Antibody changes against a cyclic-phosphate processing receiver domain

The target is a cyclic-phosphate processing receiver domain-containing protein, or possibly one domain of it. Its site spans a long loop leading into a strand, neighbouring helices, the C-terminal tail and a loop nearer the N-terminus.

Target sequence: MSYDMFLDDERLPPTNRPGKPERDWVIVRSYQQAVDYIEENGFPRFISFDHDLGEAKETGYDFAKWLISQDIDKMWMPEDFDFYVHSQNPIGKLNIEKAFESYFNYLEMQSEKL

The binder is an antibody Fv, numbered sequentially along each chain.

Starting design: VH: QVQLVQSGAEVKKPGSSVKVSCKASGGLFIRFEYSWVRQAPGQGLEWMGSIGPKSRITNYAQKFQGRVTITADESTSTAYMELSSLRSEDTAVYYCARLQGRAFFHWGQGTLVTVSS VL: DIQMTQSPSSVSASVGDRVTITCRASQGIEHGLNWYQQKPGKAPKLLIYAAERLNSGVPSRFSGSGSGTDFTLTISSLQPEDFATYYCQQKYSLYTFGQGTKVEIK

The predicted pose of the binder on its target:
Amino acid sequence: MSYDMFLDDERLPPTNRPGKPERDWVIVRSYQQAVDYIEENGFPRFISFDHDLGEAKETGYDFAKWLISQDIDKMWMPEDFDFYVHSQNPIGKLNIEKAFESYFNYLEMQSEKL
Amino acid sequence: QVQLVQSGAEVKKPGSSVKVSCKASGGLFIRFEYSWVRQAPGQGLEWMGSIGPKSRITNYAQKFQGRVTITADESTSTAYMELSSLRSEDTAVYYCARLQGRAFFHWGQGTLVTVSS
Amino acid sequence: DIQMTQSPSSVSASVGDRVTITCRASQGIEHGLNWYQQKPGKAPKLLIYAAERLNSGVPSRFSGSGSGTDFTLTISSLQPEDFATYYCQQKYSLYTFGQGTKVEIK
Repeated sequence: MSYDMFLDDERLPPTNRPGKPERDWVIVRSYQQAVDYIEENGFPRFISFDHDLGEAKETGYDFAKWLISQDIDKMWMPEDFDFYVHSQNPIGKLNIEKAFESYFNYLEMQSEKL
Repeated sequence: QVQLVQSGAEVKKPGSSVKVSCKASGGLFIRFEYSWVRQAPGQGLEWMGSIGPKSRITNYAQKFQGRVTITADESTSTAYMELSSLRSEDTAVYYCARLQGRAFFHWGQGTLVTVSS
Repeated sequence: DIQMTQSPSSVSASVGDRVTITCRASQGIEHGLNWYQQKPGKAPKLLIYAAERLNSGVPSRFSGSGSGTDFTLTISSLQPEDFATYYCQQKYSLYTFGQGTKVEIK
């Protein structure tokens, strides 16, 4: 069953945005909660990332790296997976975006070699 | 370079069907979503539908729901699009495109389908 | 389906001109907007994805901006190879292309 995930230690996803459809979000509040949910329920079709997850050691970027490592091993990621980074942290946002960009480029390069 | 190689041009009668193929070179066919996009002469691009070969999930634009069928054959790394009940306004170039993450990075060369009496 | 409306339908411009093309979505699409370039007889080519991310190998004179419903593609100094038709495309809910903007030699 497909679902969308919202990772943020405090905030709720937007619900009343003019001209936008509402997503039926699964909300997770930490790196570990996100990992646990995915291990039980499978990989989401869409993720909205925060970077700073309160006082926790792991960040949204750590979660993005974990997701990529799992897909390298397990081919978990849906073919149409997409994401957004709602973080106000400009370094964290860039790191998450570049991680997925690099991974998609890696898949492109691997498909060329095979 | 990954190439998407499409089947050749077709001339069809109204009321018939056409099936266009799109063979992906290289590997990892099941890792990517494939879409079909058409372009009538002098007109813009029009998304028709998509398939995820691993998931077998298809999606169709509302306009084509009921007339288009998109399939994939993993053993030959080929996606197919079949359009039925053809009309003259279906005359177009039909492209396949491969999704890479967030956009269509690779496109086939296009297949001209001409529908005439 | 989400409707995408481009403006203008065509623009006549000279080499060196700044060209701005706009794209409006019928509902909010966050940053789920891509831009493609197409030359006659050829398949489209990706320029920009996620509203503002430049595809590898695309010259820096191309830039994208916007979020929500209003998006812009800018060519800062038009070159001879930039005469083409440009399409926006949403990837927020399935896929929809704008009707295209033709950039022609003045």

All structures and outcomes here are computed, not measured. Each mutant is built on and compared with the current lead, initially the starting design.

How would binding shift if the binder took on heavy-chain P53K/G101W? It is predicted to stay about the same, so neither change is kept. Heavy-chain P53 and G101 only graze the target. The new CDR-H3 tryptophan packs against target F83, F100 and F104, and the new CDR-H2 lysine hydrogen-bonds to the backbone of target M77. However, heavy-chain K54 loses its bonds to the backbone of target M75 and M77, so gains and losses may cancel.

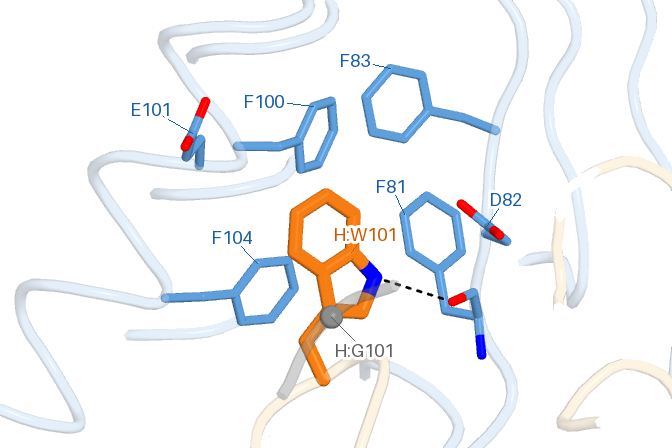
Heavy-chain G101W near target F83, F100 and F104, with the old side chain gray, the new one orange and target residues blue. Each close-up shows one of several predicted models, with close polar atoms joined by dashes; the text counts only contacts that most of the models share.

Is a colleague right that light-chain N55Q binds more poorly than the current lead? No, predicted binding is stronger, and this mutant becomes the current lead. Neither amide makes steady target contact from this CDR-L2 position. Elsewhere, heavy-chain R102 gains packing on target F104, and light-chain K91 bonds to the backbone of target D80, so the benefit is presumably indirect.

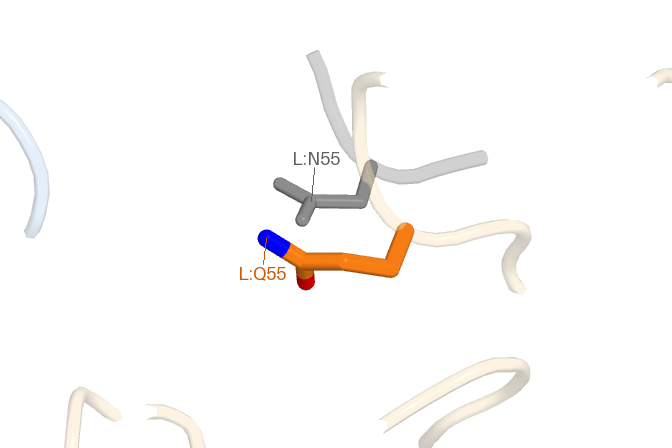
Light-chain N55Q, with no target residue close enough to draw.

Is heavy-chain K54M/S55T/G101I likely to hurt the interaction? Yes, it likely does, and the changes are dropped. Threonine keeps serine's hydrogen bonds to target E79, and isoleucine adds packing on target F81 and F104. Methionine, however, cannot replace lysine's hydrogen bonds to the backbone of target M75 and M77. That loss is a plausible cause, though no change is tested alone.

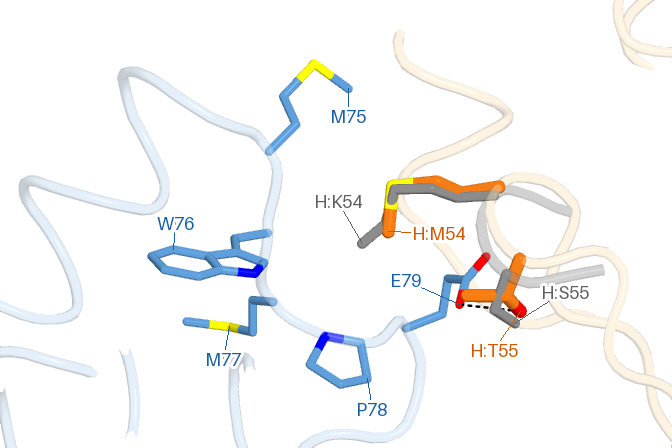
Heavy-chain K54M/S55T beside target M75, M77 and E79.

Does light-chain G32S favour or disfavour binding? It does neither in the prediction, and glycine stays. This CDR-L1 glycine has no steady contact, and serine merely brushes target D82, apparently too lightly to matter.

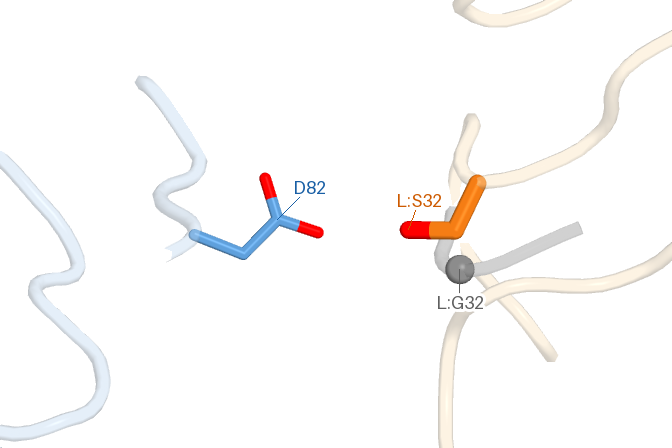
Light-chain G32S near target D82.

Does heavy-chain L28G/P53T with light-chain Y92T lose affinity? Yes, predicted affinity falls, and the current lead stands. Glycine gives up the CDR-H1 leucine's packing on target Q110, S111 and L114, and neighbouring heavy-chain G27 loses its backbone bond to target S111. Heavy-chain T53 adds a backbone bond to target E79, while light-chain T92 packs on target P21 where tyrosine packed on target R23. A looser hold on the tail may explain the decline.

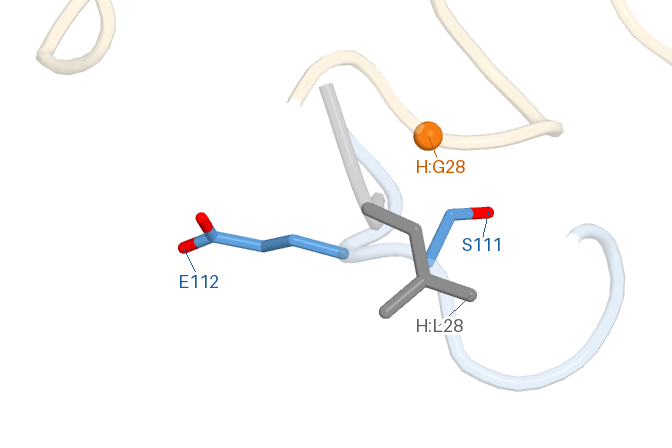
Heavy-chain L28G near target S111 and E112, with the old binder laid onto the new pose.

Should heavy-chain G26I/L28S/E33H be prioritized for making? No, predicted binding falls sharply, and the mutant is set aside. In the current lead, these CDR-H1 positions skim the target's tail, pack against it and pack on target E79, respectively. The mutant cannot be placed reliably, so its contacts offer no explanation, although this is another decline involving the loss of heavy-chain L28.

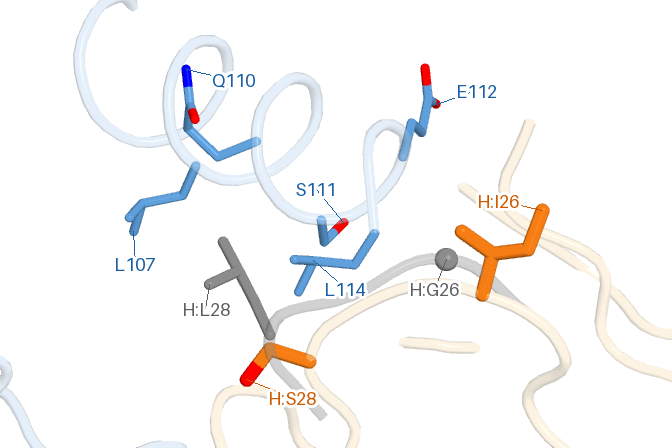
Heavy-chain G26I/L28S near target Q110, S111 and L114.

What would heavy-chain G52A/S55R/Q100V do to binding? It would probably strengthen it, and this mutant becomes the current lead. Where serine hydrogen-bonded to target E79, arginine forms salt bridges with target E79 and D80 and packs on target P78. Alanine adds packing on target E79, while valine largely gives up glutamine's contact with target E108. Positive charge should suit this acidic loop, but the changes share the credit here.

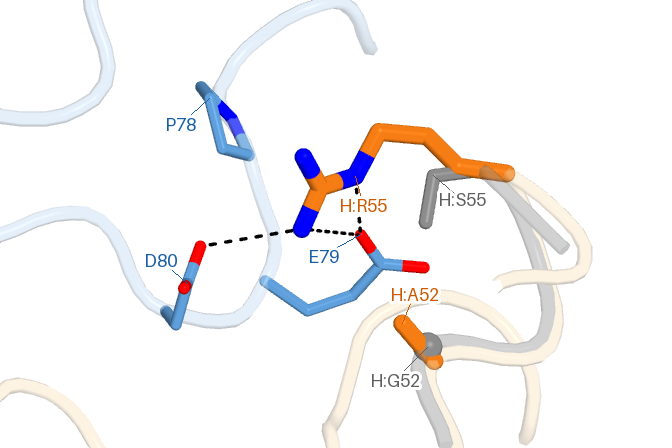
Heavy-chain G52A/S55R beside target P78, E79 and D80.

Suppose a colleague expects heavy-chain R55S with light-chain E30D to bind more poorly. Is that so? Yes, the prediction agrees, and neither change is kept. Serine hydrogen-bonds to target E79 but forfeits arginine's salt bridges. In CDR-L1, the shorter aspartate loses glutamate's salt bridge to target R23 and only grazes target K20. Either loss could be responsible.

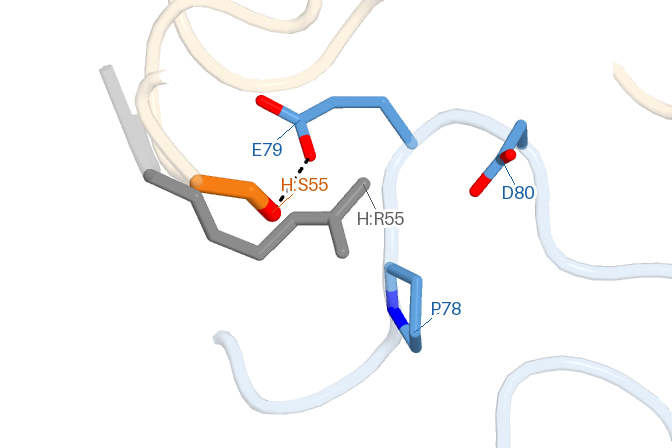
Heavy-chain R55S beside target P78, E79 and D80.

Would heavy-chain I57T harm the interaction? No, it probably stays the same, and isoleucine remains. Neither residue steadily touches the target from this CDR-H2 position. Some neighbouring contacts with target M75 and E79 disappear, at no evident cost.

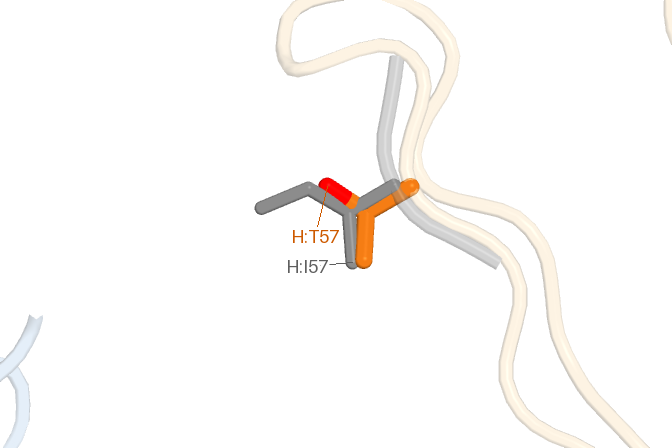
Heavy-chain I57T, with no target residue near enough to show.

Is binding favoured or disfavoured by heavy-chain R55Y with light-chain Q27F/R53K? It is strongly disfavoured in the prediction, so all are discarded. Tyrosine loses arginine's hold on target P78, E79 and D80. The CDR-L2 lysine keeps a salt bridge to target E97 but not the one to target E101. Phenylalanine packs on target P21, where glutamine had no steady contact, but this apparently cannot offset the lost charge pairing.

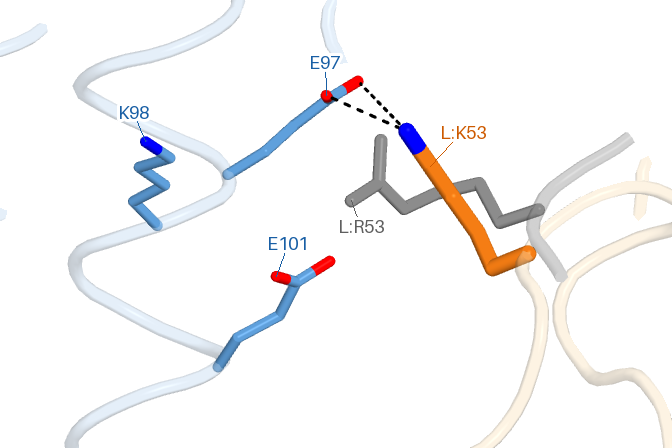
Light-chain R53K near target E97 and E101.

Is affinity lost with heavy-chain R55E/V100G and light-chain Y95F? Yes, the predicted loss is large, and the current lead stays. No dependable binding geometry emerges. The replaced valine and tyrosine only lightly touched the target, whereas glutamate would put negative charge beside target E79 and D80. Repulsion there is a reasonable but unproven explanation.

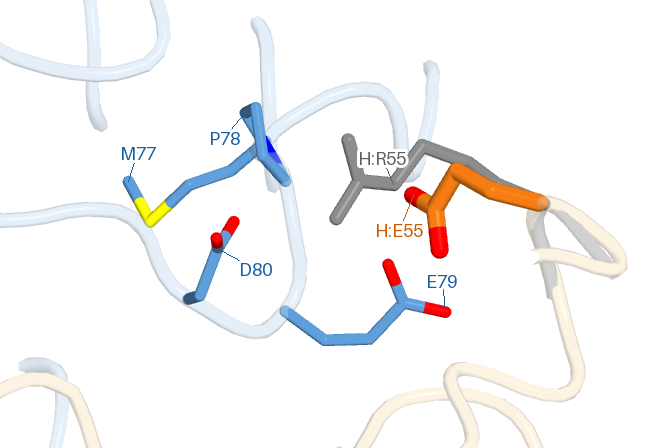
Heavy-chain R55E near target E79 and D80, with the mutant laid onto the earlier design's pose.

Does heavy-chain R31I deserve priority? No, predicted binding drops steeply, and arginine stays. This CDR-H1 arginine forms a salt bridge with target D71, hydrogen-bonds to target Y103 and packs on target M75. Isoleucine keeps only the packing, and heavy-chain G27 also loses its bonds to target S111. As this change stands alone, it suggests that the position needs arginine's polar tip as well as a hydrocarbon stem.

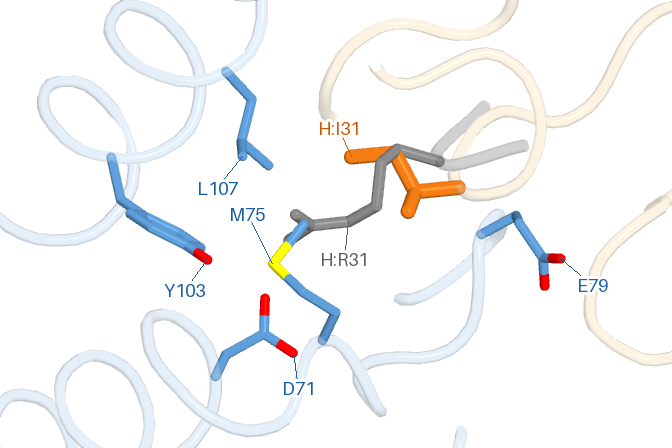
Heavy-chain R31I among target D71, M75 and Y103.

How would binding respond to light-chain R53E? It would likely weaken, so the change is rejected. Arginine pairs with E97 and E101 on a target helix. Glutamate removes those salt bridges and brings a like charge close to target E97, which suggests this patch prefers a positive partner.

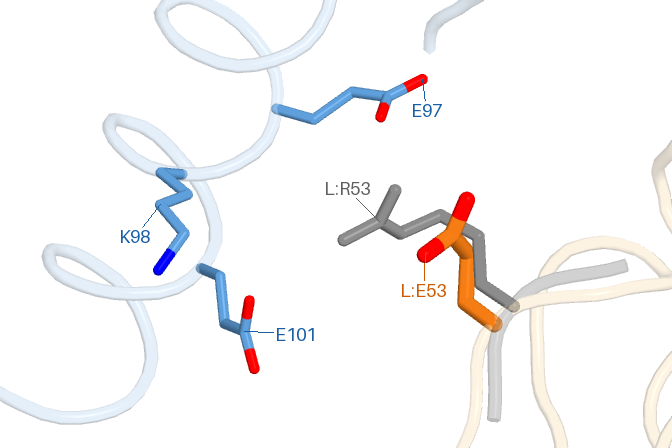
Light-chain R53E near target E97 and E101.

Is it true, as a colleague thinks, that light-chain E30R binds more poorly? Yes, far more poorly by prediction, and it is not kept. Glutamate forms a salt bridge with target R23 despite lying close to acidic target E22. The arginine mutant has no trustworthy placement, but losing that bridge and facing another arginine could account for the drop.

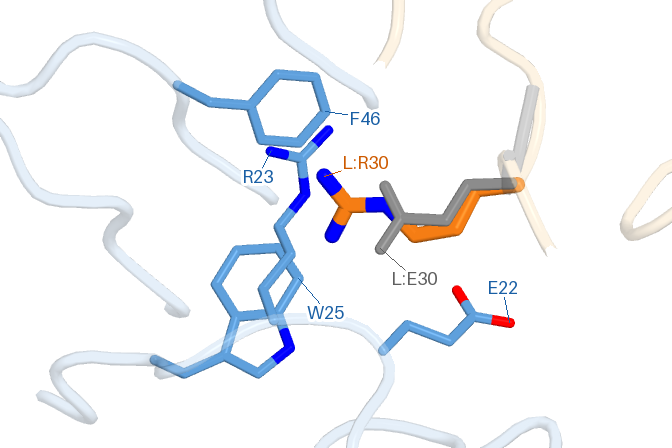
Light-chain E30R near target E22 and R23, with the mutant laid onto the earlier design's pose.

Is heavy-chain G26W with light-chain H31L/R53H likely to hurt binding? Yes, severely in the model, and the current lead is unchanged. Tryptophan packs on target S111, which glycine only skimmed. Leucine keeps histidine's packing on target Y84 but loses the hydrogen bond, and light-chain H53, shorter than arginine and mostly uncharged, loses steady contact with target E97 and E101. The polar losses probably outweigh the added packing.

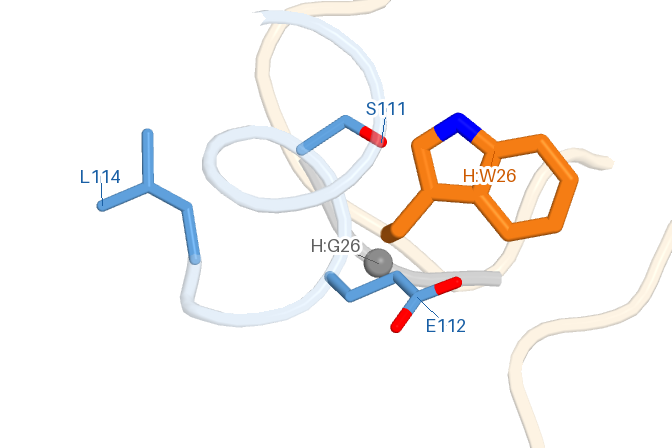
Heavy-chain G26W near target S111, E112 and L114.

Does heavy-chain R55Y alone favour or disfavour binding? It is predicted to disfavour it strongly, so arginine remains. The mutant cannot be positioned with confidence. Tyrosine cannot form salt bridges with target E79 and D80, but neither can serine, which gave milder results, so the rigid ring may also fit badly. This change could by itself explain the earlier drop with light-chain Q27F/R53K.

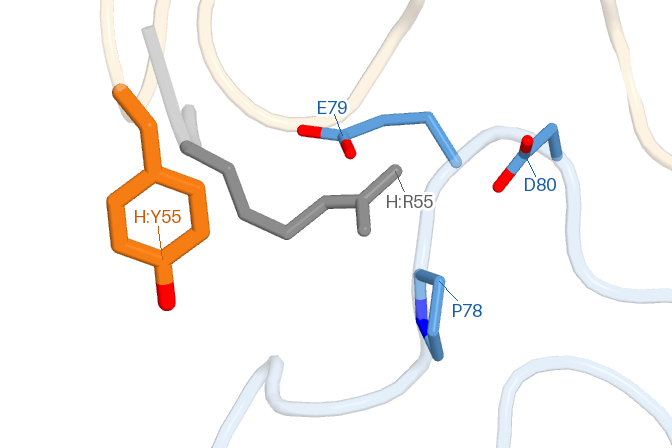
Heavy-chain R55Y beside target P78, E79 and D80.

Does heavy-chain G101L with light-chain E30D lose affinity? No, it gains predicted affinity and becomes the current lead. Leucine packs on target D82, F83 and F104, a partly aromatic surface that glycine left mostly bare. Aspartate this time keeps the salt bridge to target R23, without glutamate's close approach to target E22. Neither change is isolated, and tryptophan and isoleucine at heavy-chain 101 brought no net gain in their own combinations, so filling that space is no guarantee.

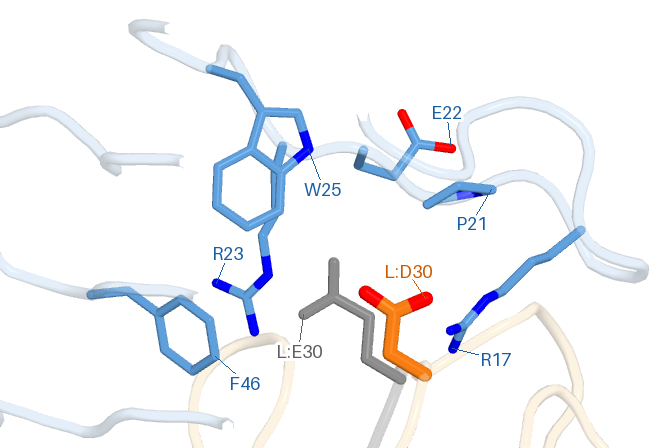
Light-chain E30D near target E22 and R23.

Should light-chain H31G be prioritized? No, predicted binding falls greatly, and histidine stays. Glycine loses both the hydrogen bond and the packing with target Y84. The binder shifts, and heavy-chain L101 loses contact with target D82, suggesting that this CDR-L1 histidine helps set the whole orientation.

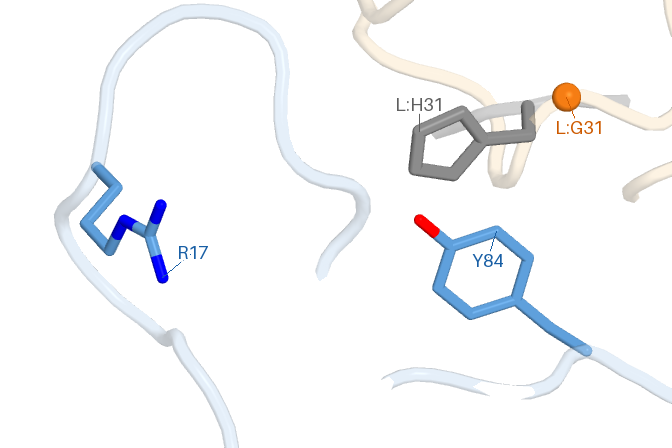
Light-chain H31G near target R17 and Y84.

The best design overall carries heavy-chain G52A/S55R/Q100V/G101L and light-chain E30D/N55Q. Its interface is modelled with confidence, and it is predicted to bind far better than the starting design.

Final design: VH: QVQLVQSGAEVKKPGSSVKVSCKASGGLFIRFEYSWVRQAPGQGLEWMGSIAPKRRITNYAQKFQGRVTITADESTSTAYMELSSLRSEDTAVYYCARLVLRAFFHWGQGTLVTVSS VL: DIQMTQSPSSVSASVGDRVTITCRASQGIDHGLNWYQQKPGKAPKLLIYAAERLQSGVPSRFSGSGSGTDFTLTISSLQPEDFATYYCQQKYSLYTFGQGTKVEIK

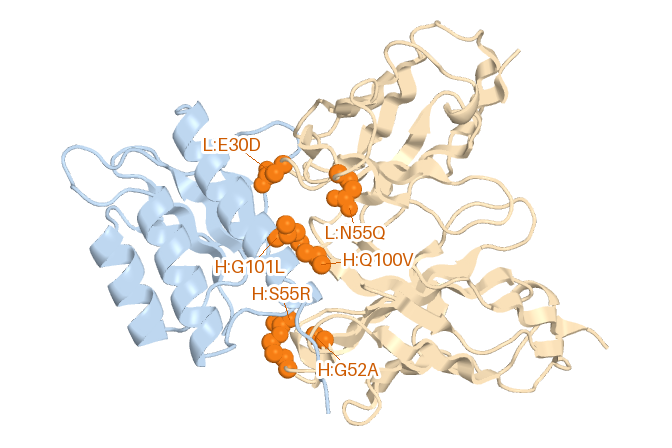
The whole final complex, with the target pale blue, the binder pale orange and side chains that differ from the start as orange spheres.

The predictions favour arginines facing the target's acidic patches: heavy-chain R31 at target D71, heavy-chain R55 at target E79 and D80, and light-chain R53 at target E97 and E101. Light-chain 30 prefers an acid to pair with target R23, and light-chain 31 a histidine that both packs on and hydrogen-bonds to target Y84. With less certainty, because they were changed only in combinations, the predictions favour heavy-chain L101 against target F83 and F104, heavy-chain K54 along the backbone of target M75 and M77, and heavy-chain L28 on the tail. They argue against reversing these charges, trading the arginines for uncharged side chains, or stripping light-chain H31 down to glycine.